Student: One leucine on a target loop has binder side chains gathered all around it. The target is a BLUF domain-containing protein from Sphingomonas: MTLKSLTYTSLASLDLTGADVDAILAKARELNALDGITGLLVFNGTRFLQIIEGSPPAIDDLVNRLRRDPRHSAFEIRDEREIEDRMFADWSMELVRVSTDRIDARETVSRQLPDAVPDDVHQRLVTMTENISGNIDMRS

The starting design is a helical minibinder of 92 residues: SESEEMLRLVRENIDIFLRIGRKVNEVREEQGINDFKELVKKVEEGLDEEDLKYFKKVVALAEKRADESGDQEEGLNYLLKVFLHAEEFARQ

Structure prediction before any mutation:
């Protein structure tokens, strides 16, 4: 059975609170369990980073819903790949809250990633977490 | 709503918000200040009269968020959203 893994970043809407994020997580866990989606959501107070995995149709449908969700903007796919085995099999969705401090955020995510996550994906997620926490214009 | 009004203020005054955002980032990164109240104090010390007026408008809303939630991090997050992501909000 073919699985799709997709990673995106986005900007939380201005009025979104930490309590709103908790409610989003609770609902996501219910829906993702029904749709066979697993993954990780990182939130640093201003930006989201999420990696999701499941059947291609389930992921495609979820991405369509995420693009239309007014609770965030600046939706950008950072990675999309076919995988053979789940990296987050035990998590219908797990939330990792990180500080805006780049080093602390990197360390927090690194500690919480499952062993099943391959080294290249691990490094990409850690680097992406650091980048969303920096908040500096990345123009060269 | 308050959020819509703030986004309009950002769009109409984008150069001011970007200038303040650079100062916010400078204080955070160079001085290592991540506490909400300390950040506000240090940024205010570095702003001219024009920029300060806009900064204080955002701080008032950020403080309201912190007070209503009982969590200073909610205030910090609001302030960082407005000033460090102003350009992205202006495009919306």
């Amino acid at each position: 059975m073919t699985l799709k893994s997709l990673t995106y970043t986005s900007l939380a809407s201005l009025d979104l609170t930490g309590a709103d994020v908790d409610a989003i997580l609770a609902k996501a866990r219910e829906l993702n369990a029904l749709d066979g989606i697993t993954g990780l959501l990182v939130f640093n107070g201003t930006r989201f980073l999420q990696i999701i995995e499941g059947s291609p149709p389930a992921i495609d449908d979820l991405v369509n819903r995420l693009r239309r969700d007014p609770r965030h903007s600046a939706f950008e796919i950072r990675d999309e790949r076919e995988i053979e085995d789940r990296m987050f099999a035990d998590w219908s969705m797990e939330l990792v809250r990180v500080s805006t401090d780049r080093i602390d955020a990197r360390e927090t995510v690194s500690r919480q990633l499952p062993d099943a996550v391959p080294d290249d994906v691990h490094q990409r997620l850690v680097t992406m977490t650091e980048n969303i926490s920096g908040n500096i214009d990345m123009r060269s | 709503s308050e959020s819509e009004e703030m986004l309009r203020l950002v769009r109409e005054n984008i150069d001011i918000f970007l200038r303040i955002g650079r100062k916010v980032n400078e204080v955070r990164e160079e001085q290592g200040i991540n506490d909400f109240k300390e950040l506000v104090k240090k940024v205010e010390e570095g702003l001219d009269e024009e920029d300060l007026k806009y900064f204080k408008k955002v701080v008032a809303l950020a403080e309201k968020r912190a007070d209503e939630s009982g969590d200073q991090e909610e205030g910090l997050n609001y302030l960082l959203k407005v000033f460090l992501h102003a350009e992205e909000f202006a495009r919306q």

How does it meet that leucine?

Tutor: The binder's Met6, Leu7, Tyr78, Lys81, Val82 and Phe89 surround target Leu14. Every structure and outcome here is computed, and none comes from measurement. Each mutant is compared with the template, the best design so far.

Student: What does M6L+N77Q do? Met6 lies against target Leu14, and Asn77 against target Gly45.

Tutor: The modelled interface deteriorates sharply. Both replacements keep those partners, although binder Lys81 loses a hydrogen bond to Leu14's backbone and Val82 slips off that leucine. The contacts hardly explain so large a drop.

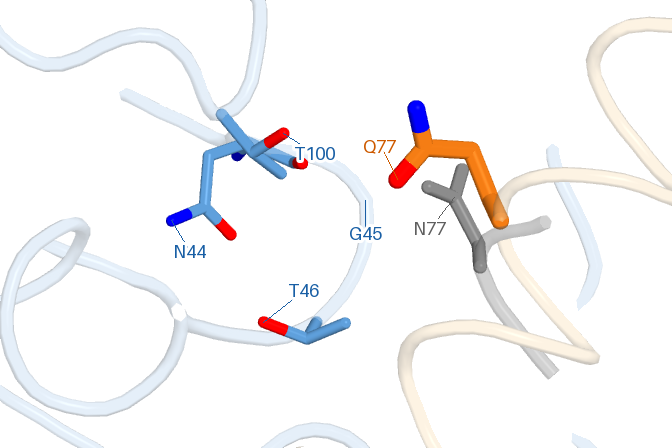
N77Q near target Asn44, Gly45, Thr46 and Thr100, with the old side chain gray, the new one orange and target residues blue. Each close-up shows one of several predicted models, with close polar atoms joined by dashes; the text counts only contacts that most of the models share.

Student: And R28M+N34Y? Arg28, in helix 2, hydrogen-bonds to target Thr100, while the loop residue Asn34 grazes Thr100 and Asp101.

Tutor: The predicted effect is positive, and this becomes the template. Met28 gives up the hydrogen bonding, but Tyr34 rests on target Asp101, and binder Ser3 and Arg65 gain a hydrogen bond and a salt bridge, respectively, with target Asp15. The ring may cover this loop better, though neither mutation is isolated.

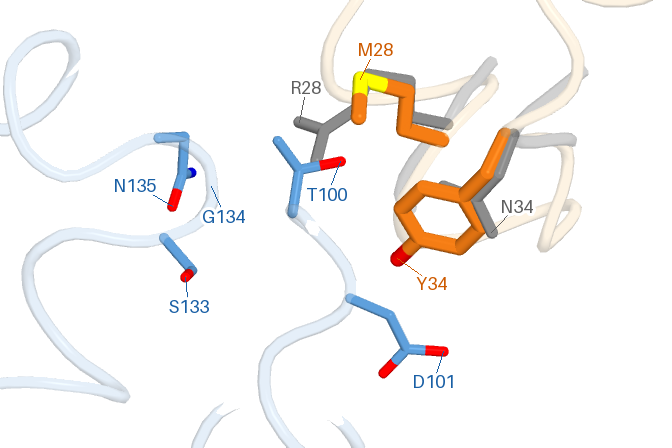
R28M+N34Y beside target Thr100 and Asp101.

Student: In N25S+Y78F, Asn25 only brushes target Gly134, and Tyr78 presses on target Leu14. What follows?

Tutor: The pair is predicted to be tolerated, without gain, so the template stays. Ser25 has no lasting contact, and Phe78 still meets Leu14, suggesting that the ring matters more than its hydroxyl.

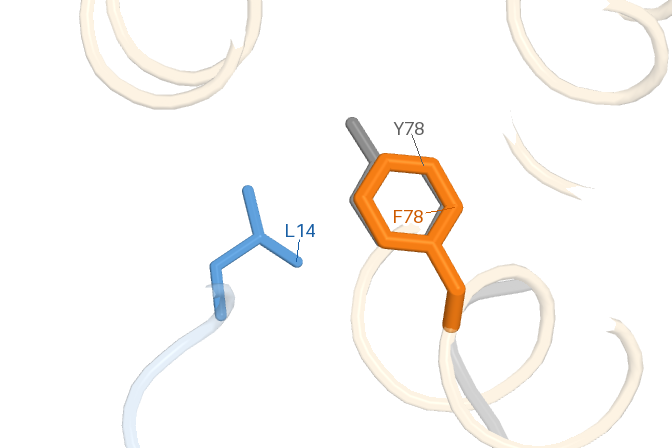
Y78F beside target Leu14.

Student: What about E29A+R65M? Glu29 forms a salt bridge with target Arg102. Arg65, in helix 4, forms one with target Asp15 and hydrogen-bonds to Leu14's backbone.

Tutor: This is expected to reduce affinity. Ala29 loses touch, Met65 merely skims target Thr17, and binder Ser3 lets go of Asp15. Removing either charge pair could be responsible.

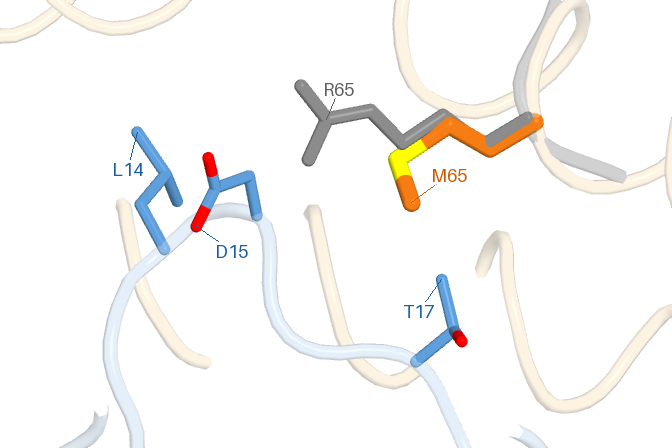
R65M near target Leu14, Asp15 and Thr17.

Student: R65H+R91F replaces that same arginine, plus Arg91, which has no stable partner. How does it fare?

Tutor: The calculation disfavors it. Neither new ring engages the target, and Ser3 again loses its bond. Histidine, shorter and mostly uncharged, is probably a poor partner for target Asp15.

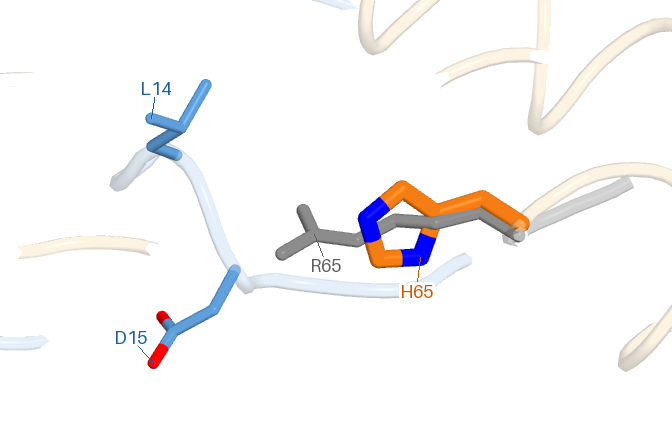
R65H near target Leu14 and Asp15.

Student: R22D+E74K reverses charges. Arg22 leans on target Met138, while Glu74 touches target Thr17 and hydrogen-bonds to Gly18's backbone. What happens?

Tutor: The predicted effect is strongly negative, and no reliable binding arrangement emerges. Target Gly18 lies at the start of a helix, where free backbone NH groups welcome a carboxylate, so lysine may be unsuitable. The other reversal could also contribute.

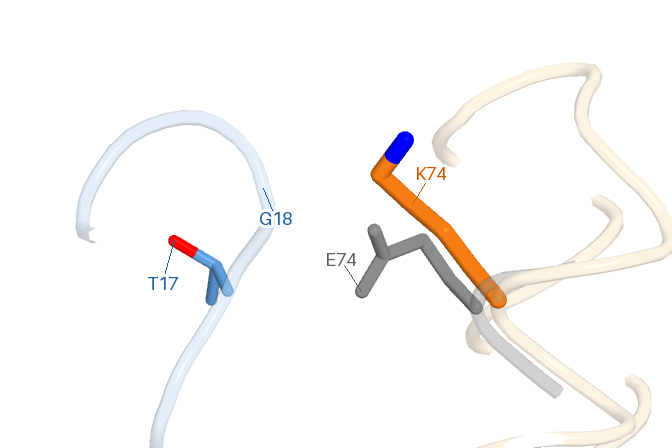
E74K at target Thr17 and Gly18.

Student: And E29T+K81W? Glu29 pairs with target Arg102. Lys81, in helix 5, lies against target Leu14 and Thr46 and hydrogen-bonds to the backbones of Ser13 and Leu16.

Tutor: It is predicted to be severely damaging, leaving the binder's placement uncertain. Lysine's slender chain can bring an amino group among backbone carbonyls, which bulky tryptophan presumably cannot imitate. Glu29's charge is lost too.

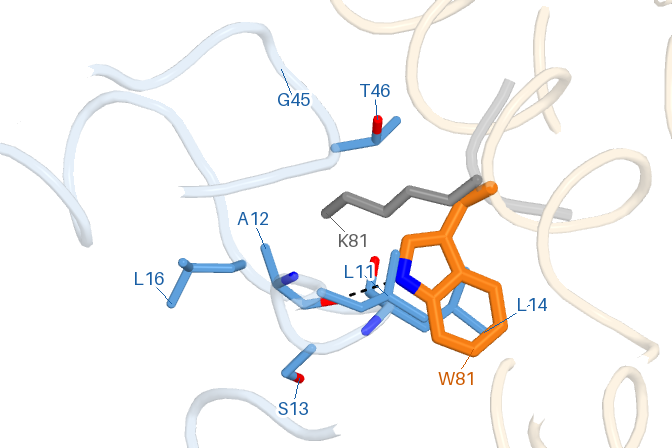
K81W by the target loop from Leu11 to Leu16, with Gly45 and Thr46.

Student: What of Y34S+R65Y, which changes the ring on target Asp101 and the arginine on target Asp15?

Tutor: The modelled interface deteriorates. Ser34 scarcely reaches target Thr100, and Tyr65 finds no regular partner. Lost loop coverage and the missing salt bridge are both plausible causes.

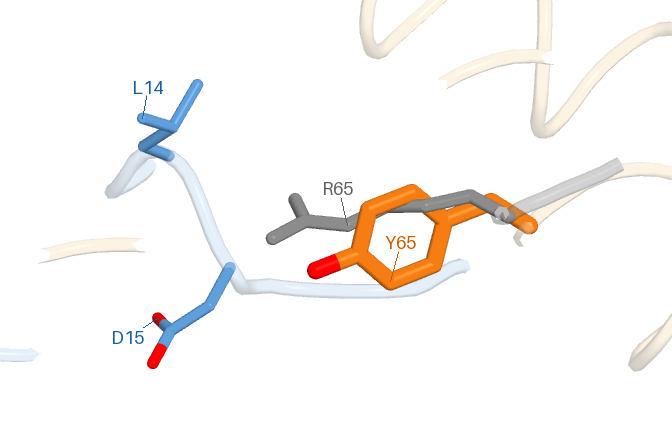
R65Y near target Leu14 and Asp15.

Student: In L84G+F89I, Leu84 has no persistent contact in this template, and Phe89 sits on target Leu11. What is the result?

Tutor: The calculation is essentially indifferent, and the template stands. Gly84 lightly touches target Leu11, Arg47 and Asn135, while Ile89 disengages. Binder His85 loses target Thr46, but Lys81 and Val82 gain contacts around target Leu14, perhaps compensating.

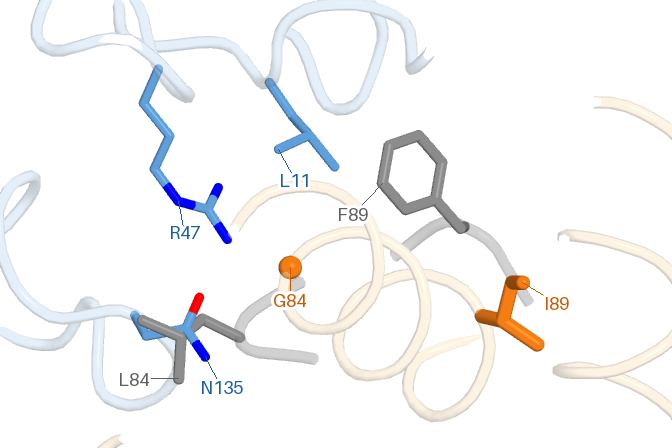
L84G+F89I near target Leu11, Arg47 and Asn135, with the old binder laid onto the new pose.

Student: How about Y34R+K81Y? Tyr34 covers target Asp101, and Lys81 holds the backbone around target Leu14.

Tutor: Expect a large reduction in affinity. Arg34 only grazes target Thr100. Tyr81 spreads over target Leu11 through Leu14 and Thr46, hydrogen-bonding to the backbones of Ala12 and Leu14 instead of Ser13 and Leu16. The salt bridges to target Asp15 and Arg102 vanish, so fitting the ring may disturb other contacts.

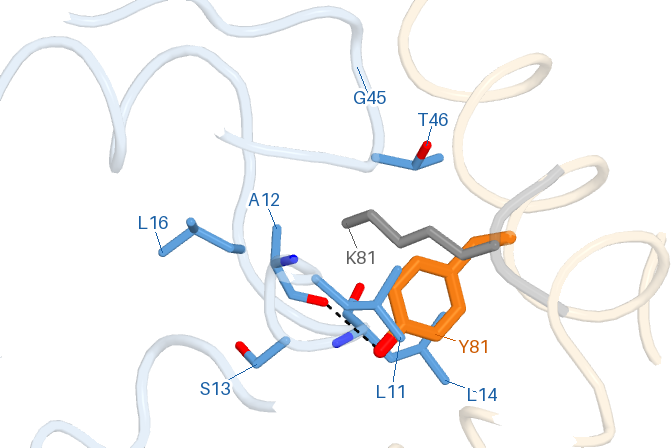
K81Y against the target loop from Leu11 to Leu16, with Thr46.

Student: And L80F+K81Y, where that lysine changes along with Leu80, which touches target Thr100?

Tutor: This is heavily disfavored as well. Phe80 keeps Thr100 and Tyr81 makes the same broad contacts, but binder Leu7 leaves target Leu14 and Phe89 leaves target Leu11. The shared tyrosine is the likelier culprit: touching more residues need not mean fitting better.

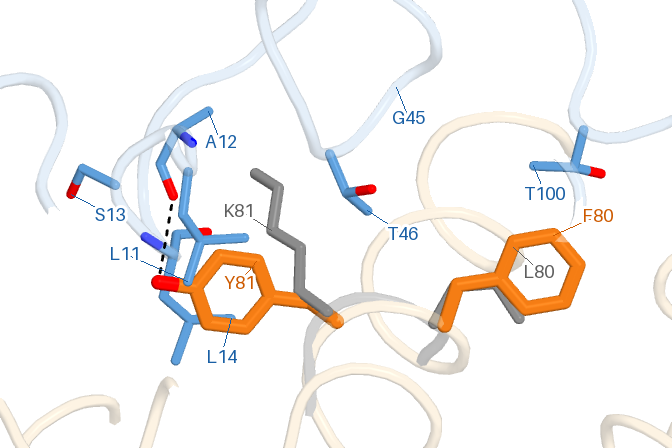
L80F+K81Y near target Leu11 through Leu14, Thr46 and Thr100.

Student: What does L7R+Y78E do? Both original side chains nestle against target Leu14.

Tutor: The predicted effect is very negative, with no trustworthy pose. Charges beside a leucine would give up water without finding a partner there, and might also unsettle the binder's own packing.

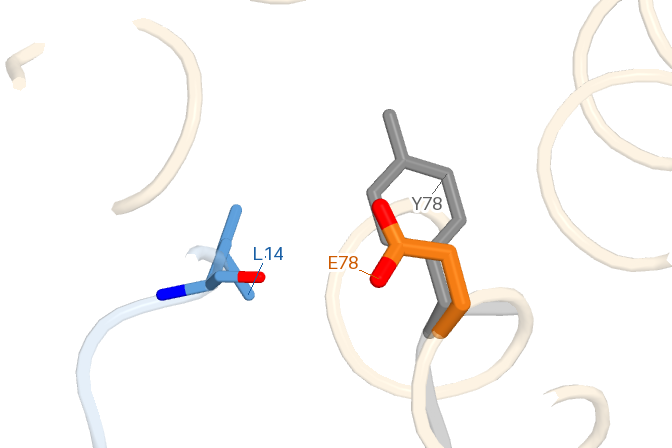
Y78E at target Leu14.

Student: R65Q+R91M exchanges the arginine on target Leu14 and Asp15, and the unengaged Arg91. How does that go?

Tutor: It is predicted to be damaging. Gln65 just brushes target Thr17, Met91 stays unengaged, and Ser3 loses target Asp15. Glutamine can donate hydrogen bonds, so the missing ingredient may be charge.

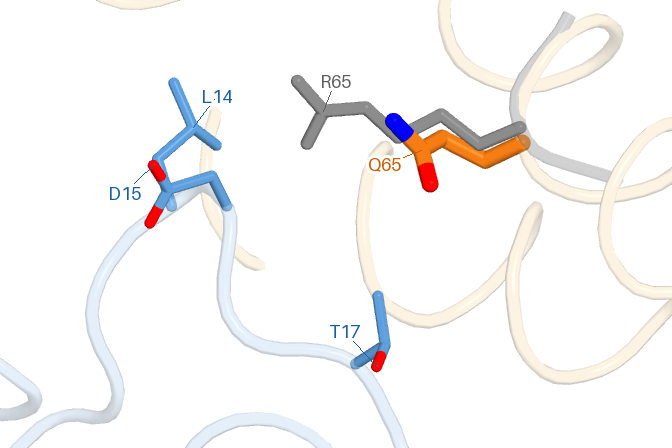
R65Q near target Leu14, Asp15 and Thr17.

Student: And Y34F+Q72L? Tyr34 rests on target Asp101, and Gln72 makes no regular contact.

Tutor: Predicted affinity hardly moves, so neither mutation is kept. Phe34 covers target Thr100 and Asp101, while Leu72 stays clear. The hydroxyl again looks dispensable.

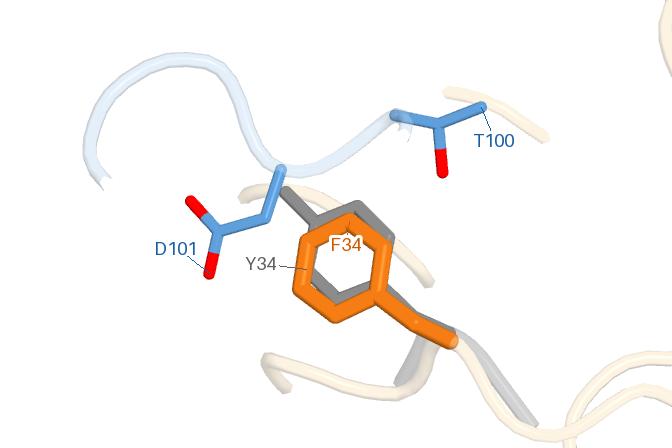
Y34F beside target Thr100 and Asp101.

Student: In E44G+S69Q, neither Glu44 in helix 3 nor Ser69 in helix 4 has a steady hold on the target. What happens?

Tutor: The modelled interface improves, giving a new template. Gln69 reaches target Thr17, while Gly44 remains out of contact. The binder shifts, so its Val24 meets target Ile136 and Asn25 hydrogen-bonds to that residue's backbone, although contacts with target Met138 and Thr100 drop away. Glutamine's longer reach may help, but an indirect effect of the glycine cannot be excluded.

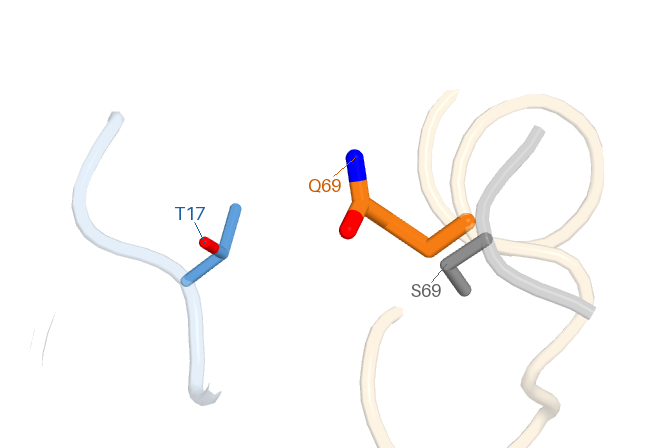
S69Q beside target Thr17.

Student: Then what about E2A+N25S? Glu2 has no partner, and Asn25 now bonds to target Ile136.

Tutor: The predicted effect is negative. Ala2 makes no contact, Ser25 barely reaches target Ile136 and Asp137, and the binder shifts, taking Val24 off Ile136. N25S was tolerated in an earlier mutant, probably because Asn25 then had no such bond to lose.

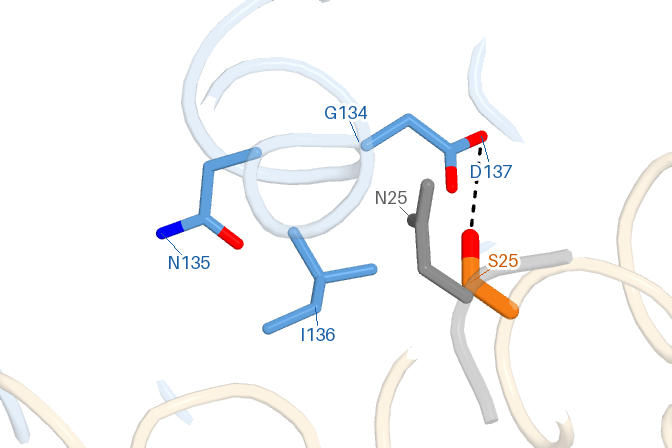
N25S near target Gly134 through Asp137.

Student: And D35E+E87S? Asp35 is unengaged, and Glu87 skims target Ile136 and Met138.

Tutor: The result is neutral in the calculation, leaving the template in place. Glu35 finds no partner. Ser87 hydrogen-bonds to the backbone of target Asp137, but that may do little more than replace a bond to water.

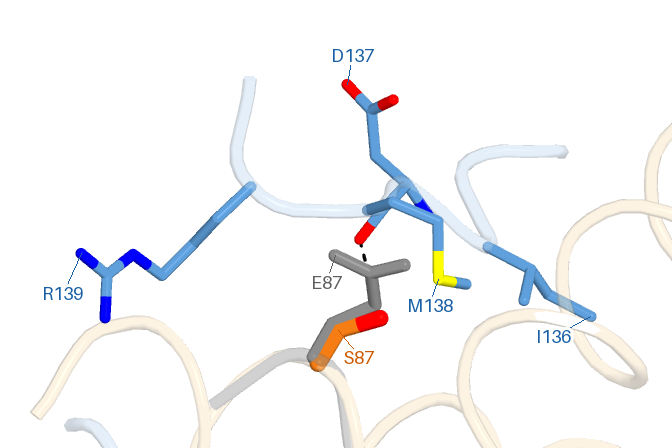
E87S near target Ile136 through Arg139.

Student: What of K81Y+E88A? Lys81 now bonds to the backbones of target Ser13, Leu14 and Leu16, and Glu88 touches target Ala74.

Tutor: It is expected to reduce affinity. Tyr81 again bonds to target Ala12 and Leu14, and Ala88 grazes target Leu11. The binder moves, with Ser3 and Leu7 leaving Leu14 and Val24 leaving Ile136. This fits the idea that a ring here displaces other contacts, though it is never tried alone.

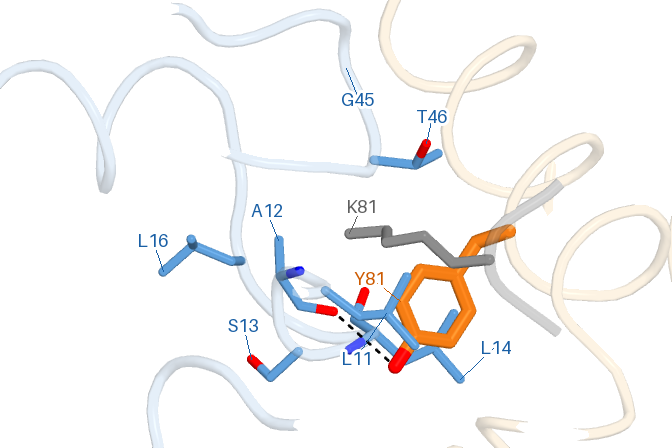
K81Y against the target loop from Leu11 to Leu16, with Thr46.

Student: And R65K+R91K? Arg65 engages target Leu14, Asp15 and Thr17, and Arg91 now forms a salt bridge with target Glu76.

Tutor: Both are predicted to be tolerated together, with no advantage, so the template is retained. Lys91 loses Glu76, and Lys65 keeps only the salt bridge to Asp15. Every mutant with an uncharged residue at 65 fares worse, which points to positive charge as the key feature.

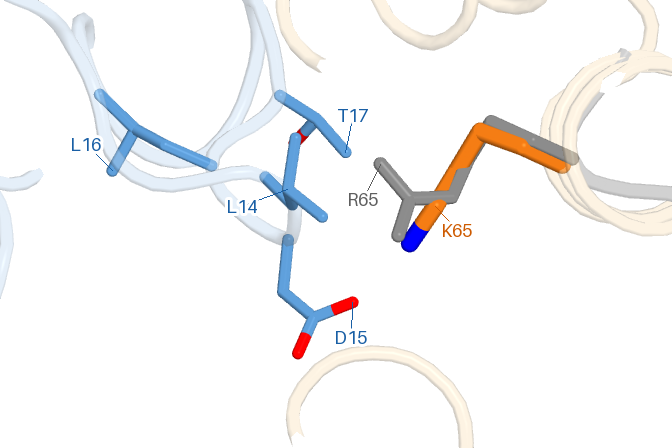
R65K near target Leu14 through Thr17.

Student: Which design comes out best overall?

Tutor: The one carrying R28M+N34Y+E44G+S69Q, which is favored over the start by a wide margin and has a confidently predicted interface: SESEEMLRLVRENIDIFLRIGRKVNEVMEEQGIYDFKELVKKVGEGLDEEDLKYFKKVVALAEKRADEQGDQEEGLNYLLKVFLHAEEFARQ

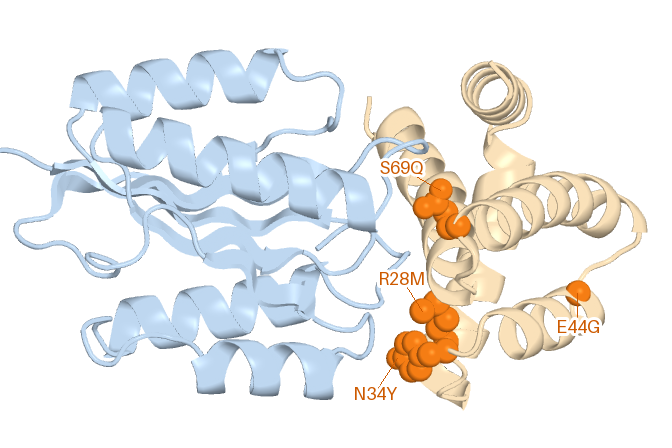
The final complex, with the target pale blue, the binder pale orange and side chains that differ from the start as orange spheres.

Student: So what does this target want from a binder?

Tutor: The predictions favor nonpolar packing around target Leu14 from binder Met6, Leu7, Val82 and a tyrosine or phenylalanine at 78. They favor Lys81 bonding to that loop's backbone, and arginine or lysine at 65 facing target Asp15. Farther out, the preferred design has Gln69 and Glu74 by target Thr17 and Gly18, an aromatic ring at 34 over target Thr100 and Asp101, Glu29 opposite target Arg102, and Val24 and Asn25 on target Ile136.

They argue against rings at 81, uncharged residues at 65, charges at 7 and 78, and charge reversal at 22 and 74. Even the mild-looking M6L+N77Q is strongly disfavored. Since the mutations come in pairs, each single-position preference remains an inference.